# Changing a minibinder against HypA, candidate by candidate

The target is the hydrogenase maturation factor HypA from a Poribacteria bacterium.

Target sequence: MHELSVAQEIARTVLRIASEKGAKGITRIEVEVGKLTFLGIDQLRFWLEACLEGTIGAGSKLVFREIDPVVRCRTCGYEGGIKEVEVDPALHLMLPSLECPTCGSTDVEIVSGRDCLIRRVELSI

Starting binder sequence: EEYKKLKFSRKELYRFFKRVFVKLFKKGIELSIEQLEEIDDALYDILRIIKRSKDGTVEIAVSDSGEVKFNGKVREVSDFIRNFIKLGFELENQ

Folding the sequences together gives this model.
Amino acid sequence: MHELSVAQEIARTVLRIASEKGAKGITRIEVEVGKLTFLGIDQLRFWLEACLEGTIGAGSKLVFREIDPVVRCRTCGYEGGIKEVEVDPALHLMLPSLECPTCGSTDVEIVSGRDCLIRRVELSI
Amino acid sequence: EEYKKLKFSRKELYRFFKRVFVKLFKKGIELSIEQLEEIDDALYDILRIIKRSKDGTVEIAVSDSGEVKFNGKVREVSDFIRNFIKLGFELENQ
Repeated sequence: MHELSVAQEIARTVLRIASEKGAKGITRIEVEVGKLTFLGIDQLRFWLEACLEGTIGAGSKLVFREIDPVVRCRTCGYEGGIKEVEVDPALHLMLPSLECPTCGSTDVEIVSGRDCLIRRVELSI
Repeated sequence: EEYKKLKFSRKELYRFFKRVFVKLFKKGIELSIEQLEEIDDALYDILRIIKRSKDGTVEIAVSDSGEVKFNGKVREVSDFIRNFIKLGFELENQ
């Protein structure tokens, strides 16, 4: 739902880095996308390409990696991945279950998988 | 009241939105987070109309007074989205 604002922030950040380094271009941007952001990768790519158009980042290779959630259960101490549950069988729609897979507690901390982070930026100097 | 009308496939709609956004960006117009979210929400809403259509298209109509219609039905949009769409129609005329 918020792919454009995320894309603009990514573009602003990578262009600032390129400017600070005196780069002539950006050749590659690697982004880690947590599954709990619910960002659409195709939509995010579309808007990021639009935000870079006409800048030194135009034509950059955009790489997106989806990151599975990791949770920590405060009840039993489980730390690891979570299950997806089918919420609409007619649509085959699967969503993350925020319950501990071991004990079923909902008292879990999300350790990772809810952020969108710039992992790597490759520049041409 | 006269309406300018354009019919969009999914691909044409993406191009239409991109052209307006890039035009605003090149003019140095700084959009708020809320305005960026409005653009994204509008695009998703119109894509849903296309997905539900039989021919994979949507007709968007805009009057001189700024009334916006999707497939002949008036759609309430914010002043910002109305102007965004109007600018898109102007760019398609070039």

All structures and binding outcomes here are computed predictions, not measurements.

## 1. Phe21→Ala and Tyr44→Arg

If Phe21→Ala and Tyr44→Arg were made in the starting binder, predicted binding would be severely compromised. Phe21, on helix 1, lies against target Leu4, Trp47, Ala50 and Cys51; alanine reaches only Trp47. On helix 2, Arg44 trades tyrosine's hydrogen bond and packing for a salt bridge to target Glu3. Lost hydrophobic contact is a likely cost, though the changes are not separated. The starting design remains the incumbent.

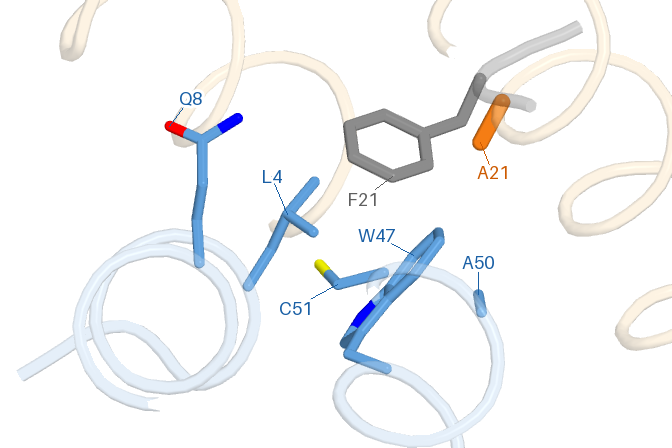
Phe21→Ala, with the old side chain gray, the new one orange, and target residues including Leu4, Trp47 and Cys51 blue. In every panel, a dashed line is a polar contact in that particular model; the discussion ignores those that don't recur across predictions.

## 2. Phe21→Tyr and Asp40→Trp

The candidate with Phe21→Tyr and Asp40→Trp shows a large loss in predicted affinity. Asp40, on helix 2, hydrogen-bonds to target Gln43 and Trp47 and the backbone of Glu3 and Leu4. Tryptophan probably cannot fit this polar network, while Tyr21 brings a hydroxyl to a hydrophobic patch. No reliable complex emerges, so both explanations are inferences.

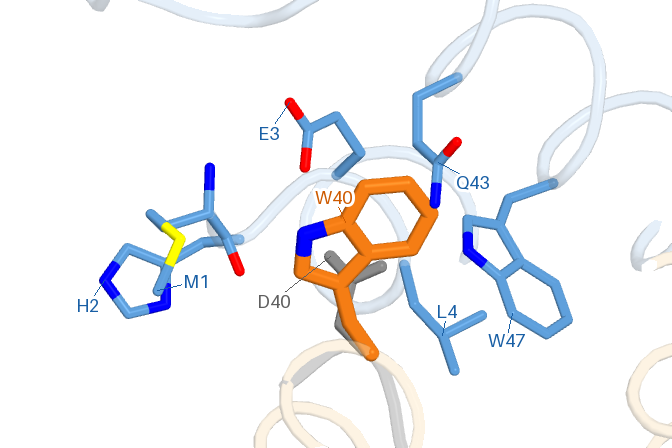
Asp40→Trp laid onto the incumbent's pose, near target Glu3, Leu4, Gln43 and Trp47.

## 3. Tyr14→Phe and Leu43→Val

Tyr14→Phe with Leu43→Val versus the incumbent: the predicted advantage goes to the incumbent. On helix 1, Phe14 still rests on target Gln43 and Phe46 but lacks the hydroxyl that bonds to Gln43. On helix 2, the shorter Val43 only grazes target Trp47, which leucine packs against. Binder Asp40 also loses its bonds to target Gln43 and Trp47, gaining one to the Ser5 backbone. Either change could be responsible.

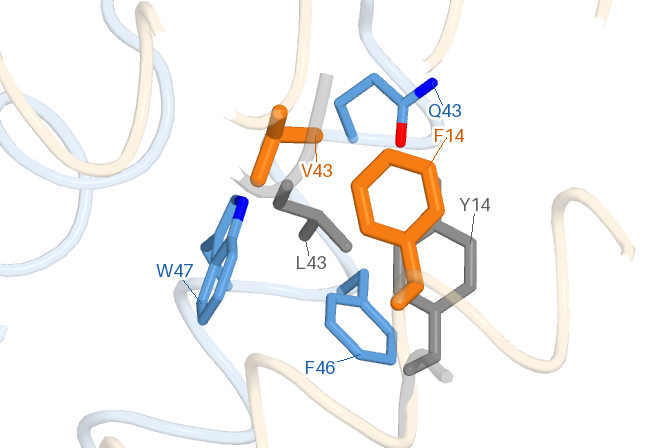
Tyr14→Phe and Leu43→Val beside target Gln43, Phe46 and Trp47.

## 4. Asp40→Asn and Tyr44→Lys

Under Asp40→Asn and Tyr44→Lys, modelled binding is greatly impaired. The local chemistry looks reasonable: Asn40 removes a negative charge near target Glu3 and hydrogen-bonds to it, while Lys44 forms a salt bridge there. However, position 40 loses its bonds to target Gln43 and the Glu3 backbone, and binder Phe25 leaves target Thr55. In this design, those losses may outweigh the better charge pairing.

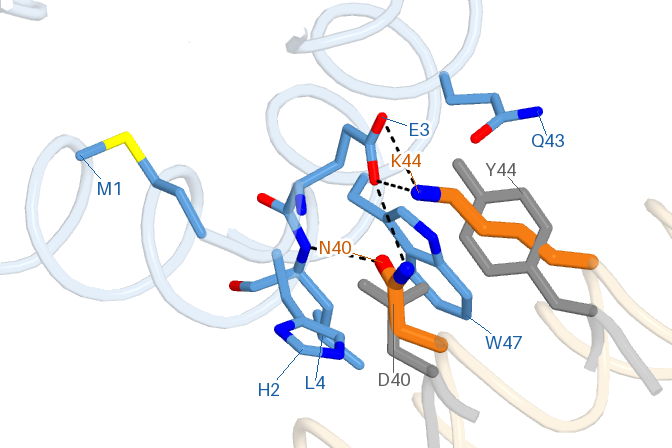
Asp40→Asn and Tyr44→Lys near target Glu3, Leu4, Gln43 and Trp47.

## 5. Tyr14→Val and Glu37→Tyr

If Tyr14→Val and Glu37→Tyr were made, binding would be expected to suffer badly. Valine is probably too short to reach target Gln43 and Phe46 as Tyr14 does, and Tyr37 puts a bulky ring where helix 2 meets target His2. The candidate cannot be placed with confidence, leaving its contacts unknown.

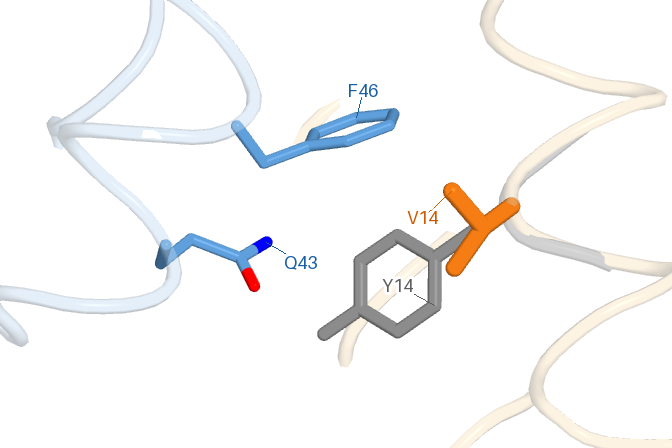
Tyr14→Val laid onto the incumbent's pose, beside target Gln43 and Phe46.

## 6. Tyr14→Arg and Leu36→Ala

The candidate with Tyr14→Arg and Leu36→Ala shows essentially no change in computed affinity. Arg14 keeps a hydrogen bond to target Gln43 and contact with Phe46, and adds a salt bridge to Asp42. Its long stem and polar tip seem able to stand in for tyrosine. Ala36, on helix 2, retains target Leu4 and Ser5 but loses Gln8. The changes may be neutral or may cancel, and neither is kept.

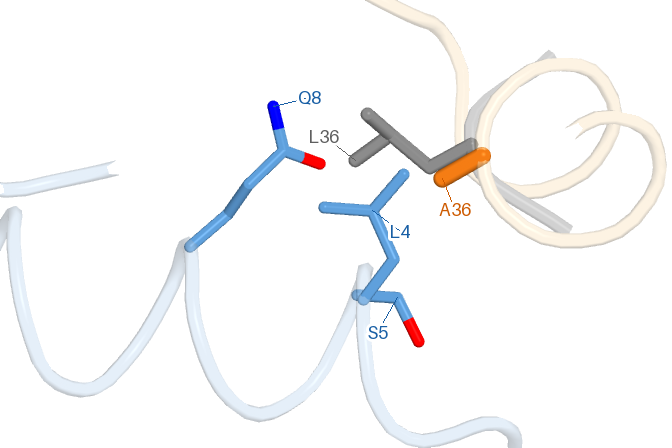
Leu36→Ala beside target Leu4, Ser5 and Gln8.

## 7. Asp41→Val and Tyr44→Asn

Asp41→Val with Tyr44→Asn versus the incumbent: a large predicted advantage to the incumbent. Position 41, on helix 2, has no lasting target contact before or after. Asn44 gives up target Glu3, touching Met1 and bonding to Gln43 instead. Binder Asp40 loses its own bond to that glutamine, and binder Phe25 leaves target Thr55, so a disturbance across the interface may contribute.

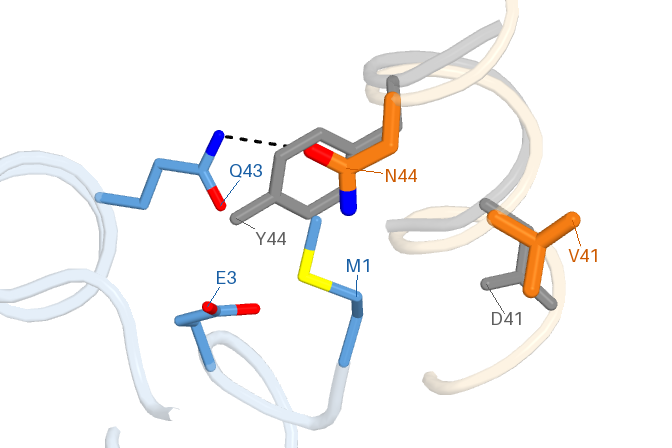
Tyr44→Asn and Asp41→Val near target Met1, Glu3 and Gln43.

## 8. Lys18→His and Asp40→Lys

With Lys18→His and Asp40→Lys, predicted binding is sharply impaired, and no dependable pose results. Lys18, on helix 1, runs along target Phe46 and Ala50 and pairs with Glu53; a shorter, mostly neutral histidine is unlikely to do both. Lysine at binder position 40, meanwhile, cannot accept hydrogen bonds as aspartate does.

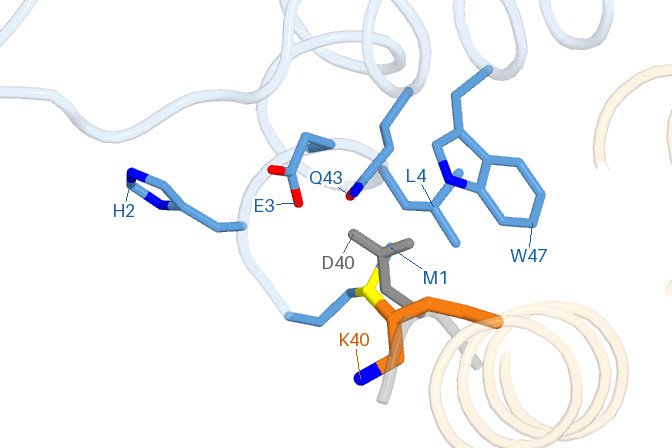
Asp40→Lys near target Glu3, Leu4, Gln43 and Trp47.

## 9. Glu37→Val and Asp40→Pro

If Glu37→Val and Asp40→Pro were made, modelled binding would be heavily compromised. Proline offers none of Asp40's side-chain hydrogen bonds and tends to break helices. Valine, replacing the glutamate beside target His2, is also a mediocre helix former. Helix 2 may be distorted, but the predicted complex is too uncertain to tell.

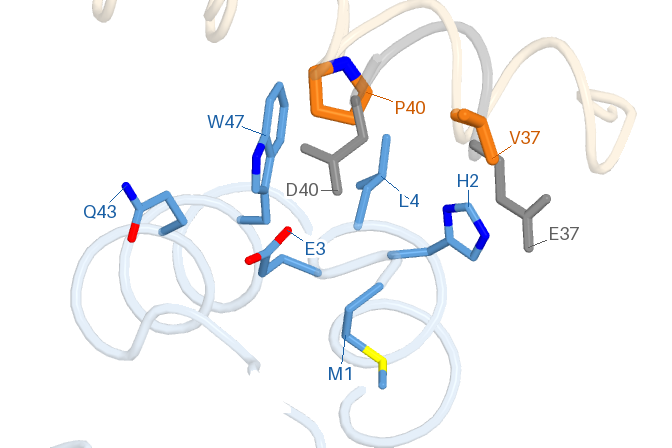
Asp40→Pro and Glu37→Val near target His2, Glu3, Leu4 and Trp47.

## 10. Val22→Leu and Leu36→Ala

The candidate with Val22→Leu and Leu36→Ala shows a gain in predicted affinity and becomes the incumbent. Leu22, on helix 1, leans on target Glu53 as valine does, and Ala36 again gives up target Gln8. Binder Asp40 gains packing against target Glu3 but loses its bond to Gln43. Since Ala36 also appears in the tied candidate 6, leucine's longer reach may be helping, but nothing isolates it and the contacts explain little.

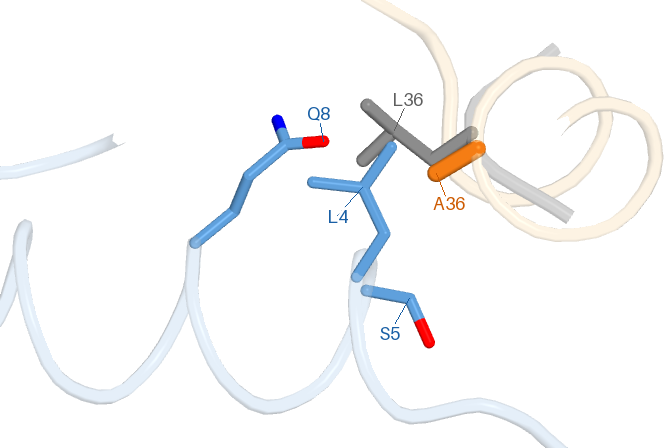
Leu36→Ala with target Leu4, Ser5 and Gln8.

## 11. Ala36→Leu and Leu43→Ala

Ala36→Leu with Leu43→Ala versus the new incumbent: predicted binding strongly favors the incumbent. The candidate finds no convincing position on the target. Leu36 is compatible with the starting interface, so suspicion falls on Ala43, which is probably too small to cover target Trp47. That reading agrees with the receding Val43 of candidate 3.

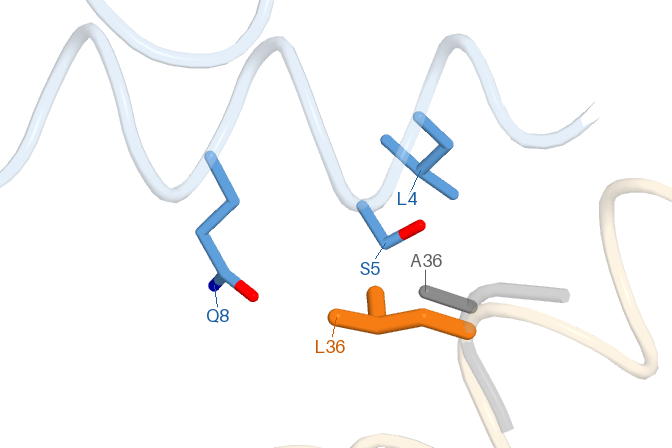
Ala36→Leu beside target Leu4, Ser5 and Gln8.

## 12. Leu22→Ala and Asp41→Trp

Under Leu22→Ala and Asp41→Trp, computed binding is impaired. Ala22 no longer reaches target Glu53, and binder Lys18 slips off target Ala50. Trp41 settles against target Met1, which aspartate only brushes, but this added contact apparently does not offset the thinner packing along helix 1.

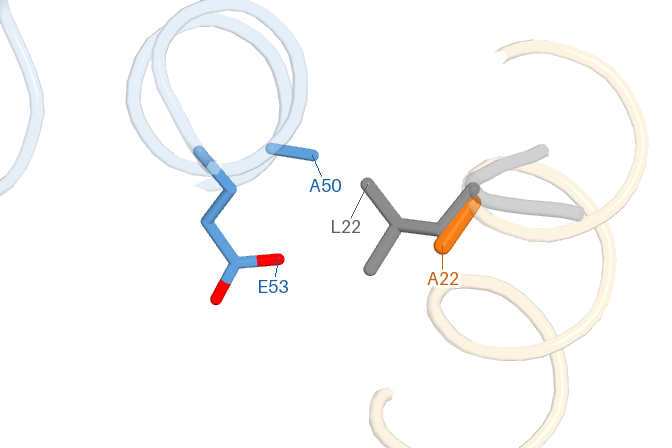
Leu22→Ala beside target Ala50 and Glu53.

## 13. Phe25→Arg and Glu37→Asp

If Phe25→Arg and Glu37→Asp were made, binding would be expected to improve. On helix 1, Phe25 rests on target Thr55, whereas Arg25 hydrogen-bonds to the backbone of target Cys51 and Glu53. Carbonyls left exposed where a helix ends are natural partners for arginine.

Binder Glu37 already touches and bonds to target His2, but the shorter Asp37 bonds to that residue's backbone and to target Ser5, and also contacts Met1. Nearby, binder Asp40 regains its bond to target Gln43, and binder Asp41 gains one to target His2. Either change may drive the gain, and both pass into the new incumbent.

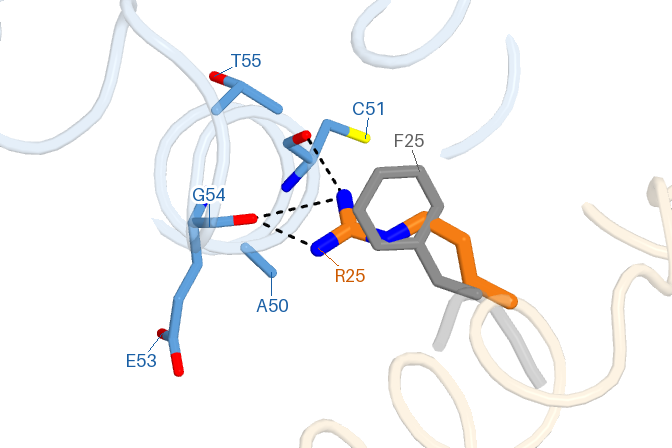
Phe25→Arg near target Cys51, Glu53 and Thr55.

## 14. Asp40→Asn and Tyr44→Lys

Made on this incumbent, Asp40→Asn and Tyr44→Lys give about the same predicted affinity, and are not adopted. Asn40 bonds to target Glu3, Gln43, Trp47 and the Leu4 backbone. Lys44 forms a salt bridge to target Glu3, replacing a tyrosine that by now hardly meets the target.

The same pair fares far worse in candidate 4. Here the bond to target Gln43 survives, and binder Arg25 and Asp37 may steady the interface. The cost of a change depends on the design around it.

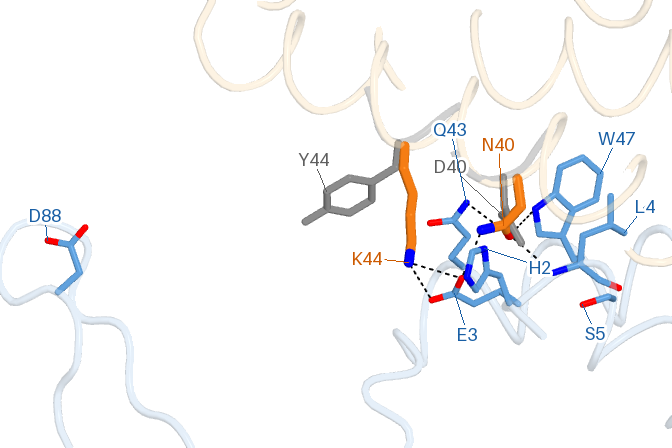
Asp40→Asn and Tyr44→Lys near target His2, Glu3, Gln43 and Trp47.

## 15. Leu22→Met and Ala36→Ile

Leu22→Met with Ala36→Ile versus the incumbent: the incumbent leads by far in predicted binding. Met22 shifts from target Glu53 to Ala50, which binder Phe21 stops touching. Ile36 meets the same target residues as alanine, Leu4 and Ser5, but neighboring Asp37 loses target Met1 and the His2 backbone. The branched isoleucine may crowd this spot, although binder Arg25 and Asp37 also gain contacts, leaving the cause uncertain.

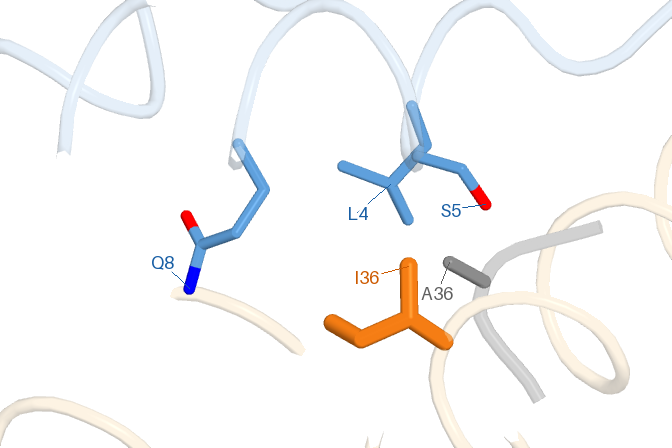
Ala36→Ile beside target Leu4, Ser5 and Gln8.

## 16. Asp37→Glu and Tyr44→Phe

Under Asp37→Glu and Tyr44→Phe, modelled binding is roughly preserved, and the incumbent stays. Glu37 touches target His2 without aspartate's hydrogen bonds, and Phe44 merely skims target Met1. New bonds from the backbone of binder Leu31 to target Gln8 and Arg12 may compensate. Neither Asp37 nor the Tyr44 hydroxyl appears indispensable in this binder.

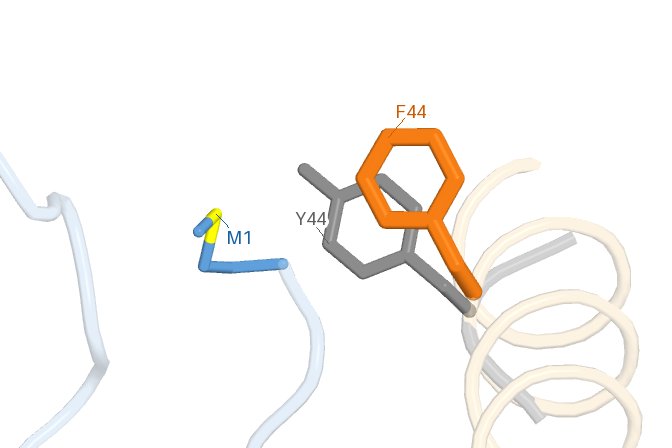
Tyr44→Phe near target Met1, with the old binder laid onto the new pose.

## 17. Phe21→Asp and Asp40→Tyr

If Phe21→Asp and Asp40→Tyr were made, predicted binding would fall steeply. Without a trustworthy pose, we can only reason from the incumbent. Asp21 would push a charge against target Leu4 and Trp47, while Tyr40 would wedge a ring where a small polar group meets the target backbone.

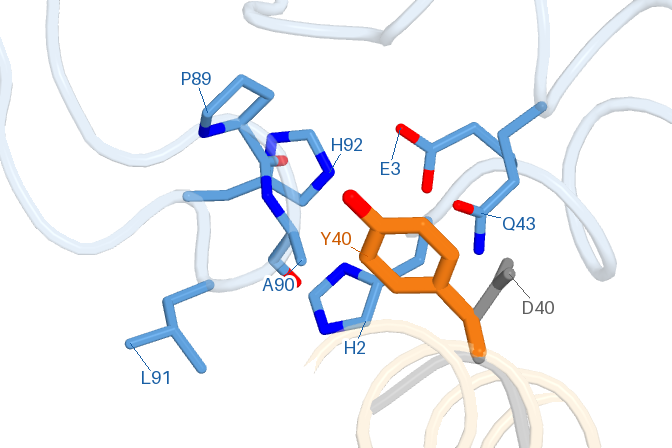
Asp40→Tyr laid onto the incumbent's pose, near target His2, Glu3, Gln43 and Ala90.

## 18. Asp41→Glu and Leu43→Lys

The candidate with Asp41→Glu and Leu43→Lys shows a large loss in computed affinity, and its placement is unresolved. Glu41 lengthens a side chain that bonds to target His2 but keeps its charge. Lys43 is the likelier cause, since it puts a charge in place of hydrophobic packing against target Trp47.

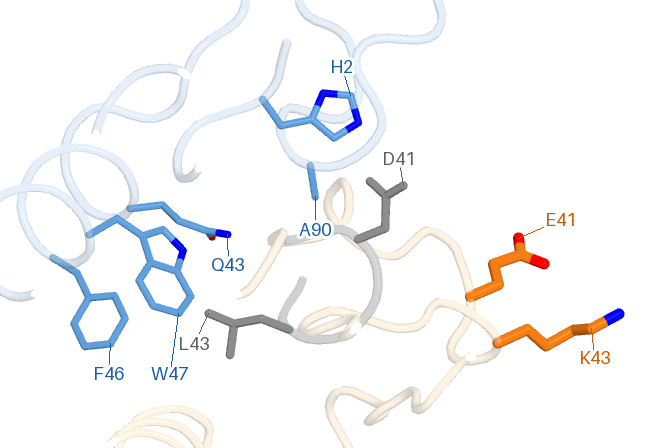
Leu43→Lys and Asp41→Glu laid onto the incumbent's pose, near target His2, Phe46 and Trp47.

## What HypA wants from a binder

The best design overall is candidate 13, which carries Val22→Leu, Phe25→Arg, Leu36→Ala and Glu37→Asp. Its interface is modelled with confidence, and it is predicted to bind far better than the start.

Final binder sequence: EEYKKLKFSRKELYRFFKRVFLKLRKKGIELSIEQADEIDDALYDILRIIKRSKDGTVEIAVSDSGEVKFNGKVREVSDFIRNFIKLGFELENQ

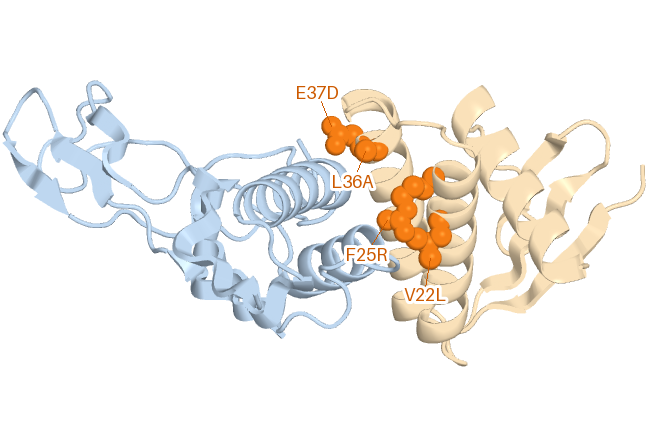
The final complex, with the target pale blue, the binder pale orange, and side chains that differ from the start as orange spheres.

Because changes come in pairs, preferences at single positions are inferences. The predictions favor a hydrophobic center on target Leu4 and Trp47, supplied by binder Phe21 and Ile39, with Phe17 and Leu43 also covering the tryptophan. Beside it, they favor a compact hydrogen-bond acceptor at binder position 40: aspartate, or asparagine when paired with Lys44 in the final design.

Along helix 1, they favor Lys18 and Leu22 against target Glu53, Arg25 reaching the nearby target backbone, and a long, polar-tipped residue at binder position 14 over target Phe46. Along helix 2, they favor a small Ala36 and an acidic residue at 37, facing the target's N-terminus. Binder position 44 appears tolerant only in the final design.

The predictions argue against shrinking or charging binder positions 21 and 43, shortening position 22 to alanine, combining Met22 with Ile36, and putting an aromatic residue, lysine or proline at position 40.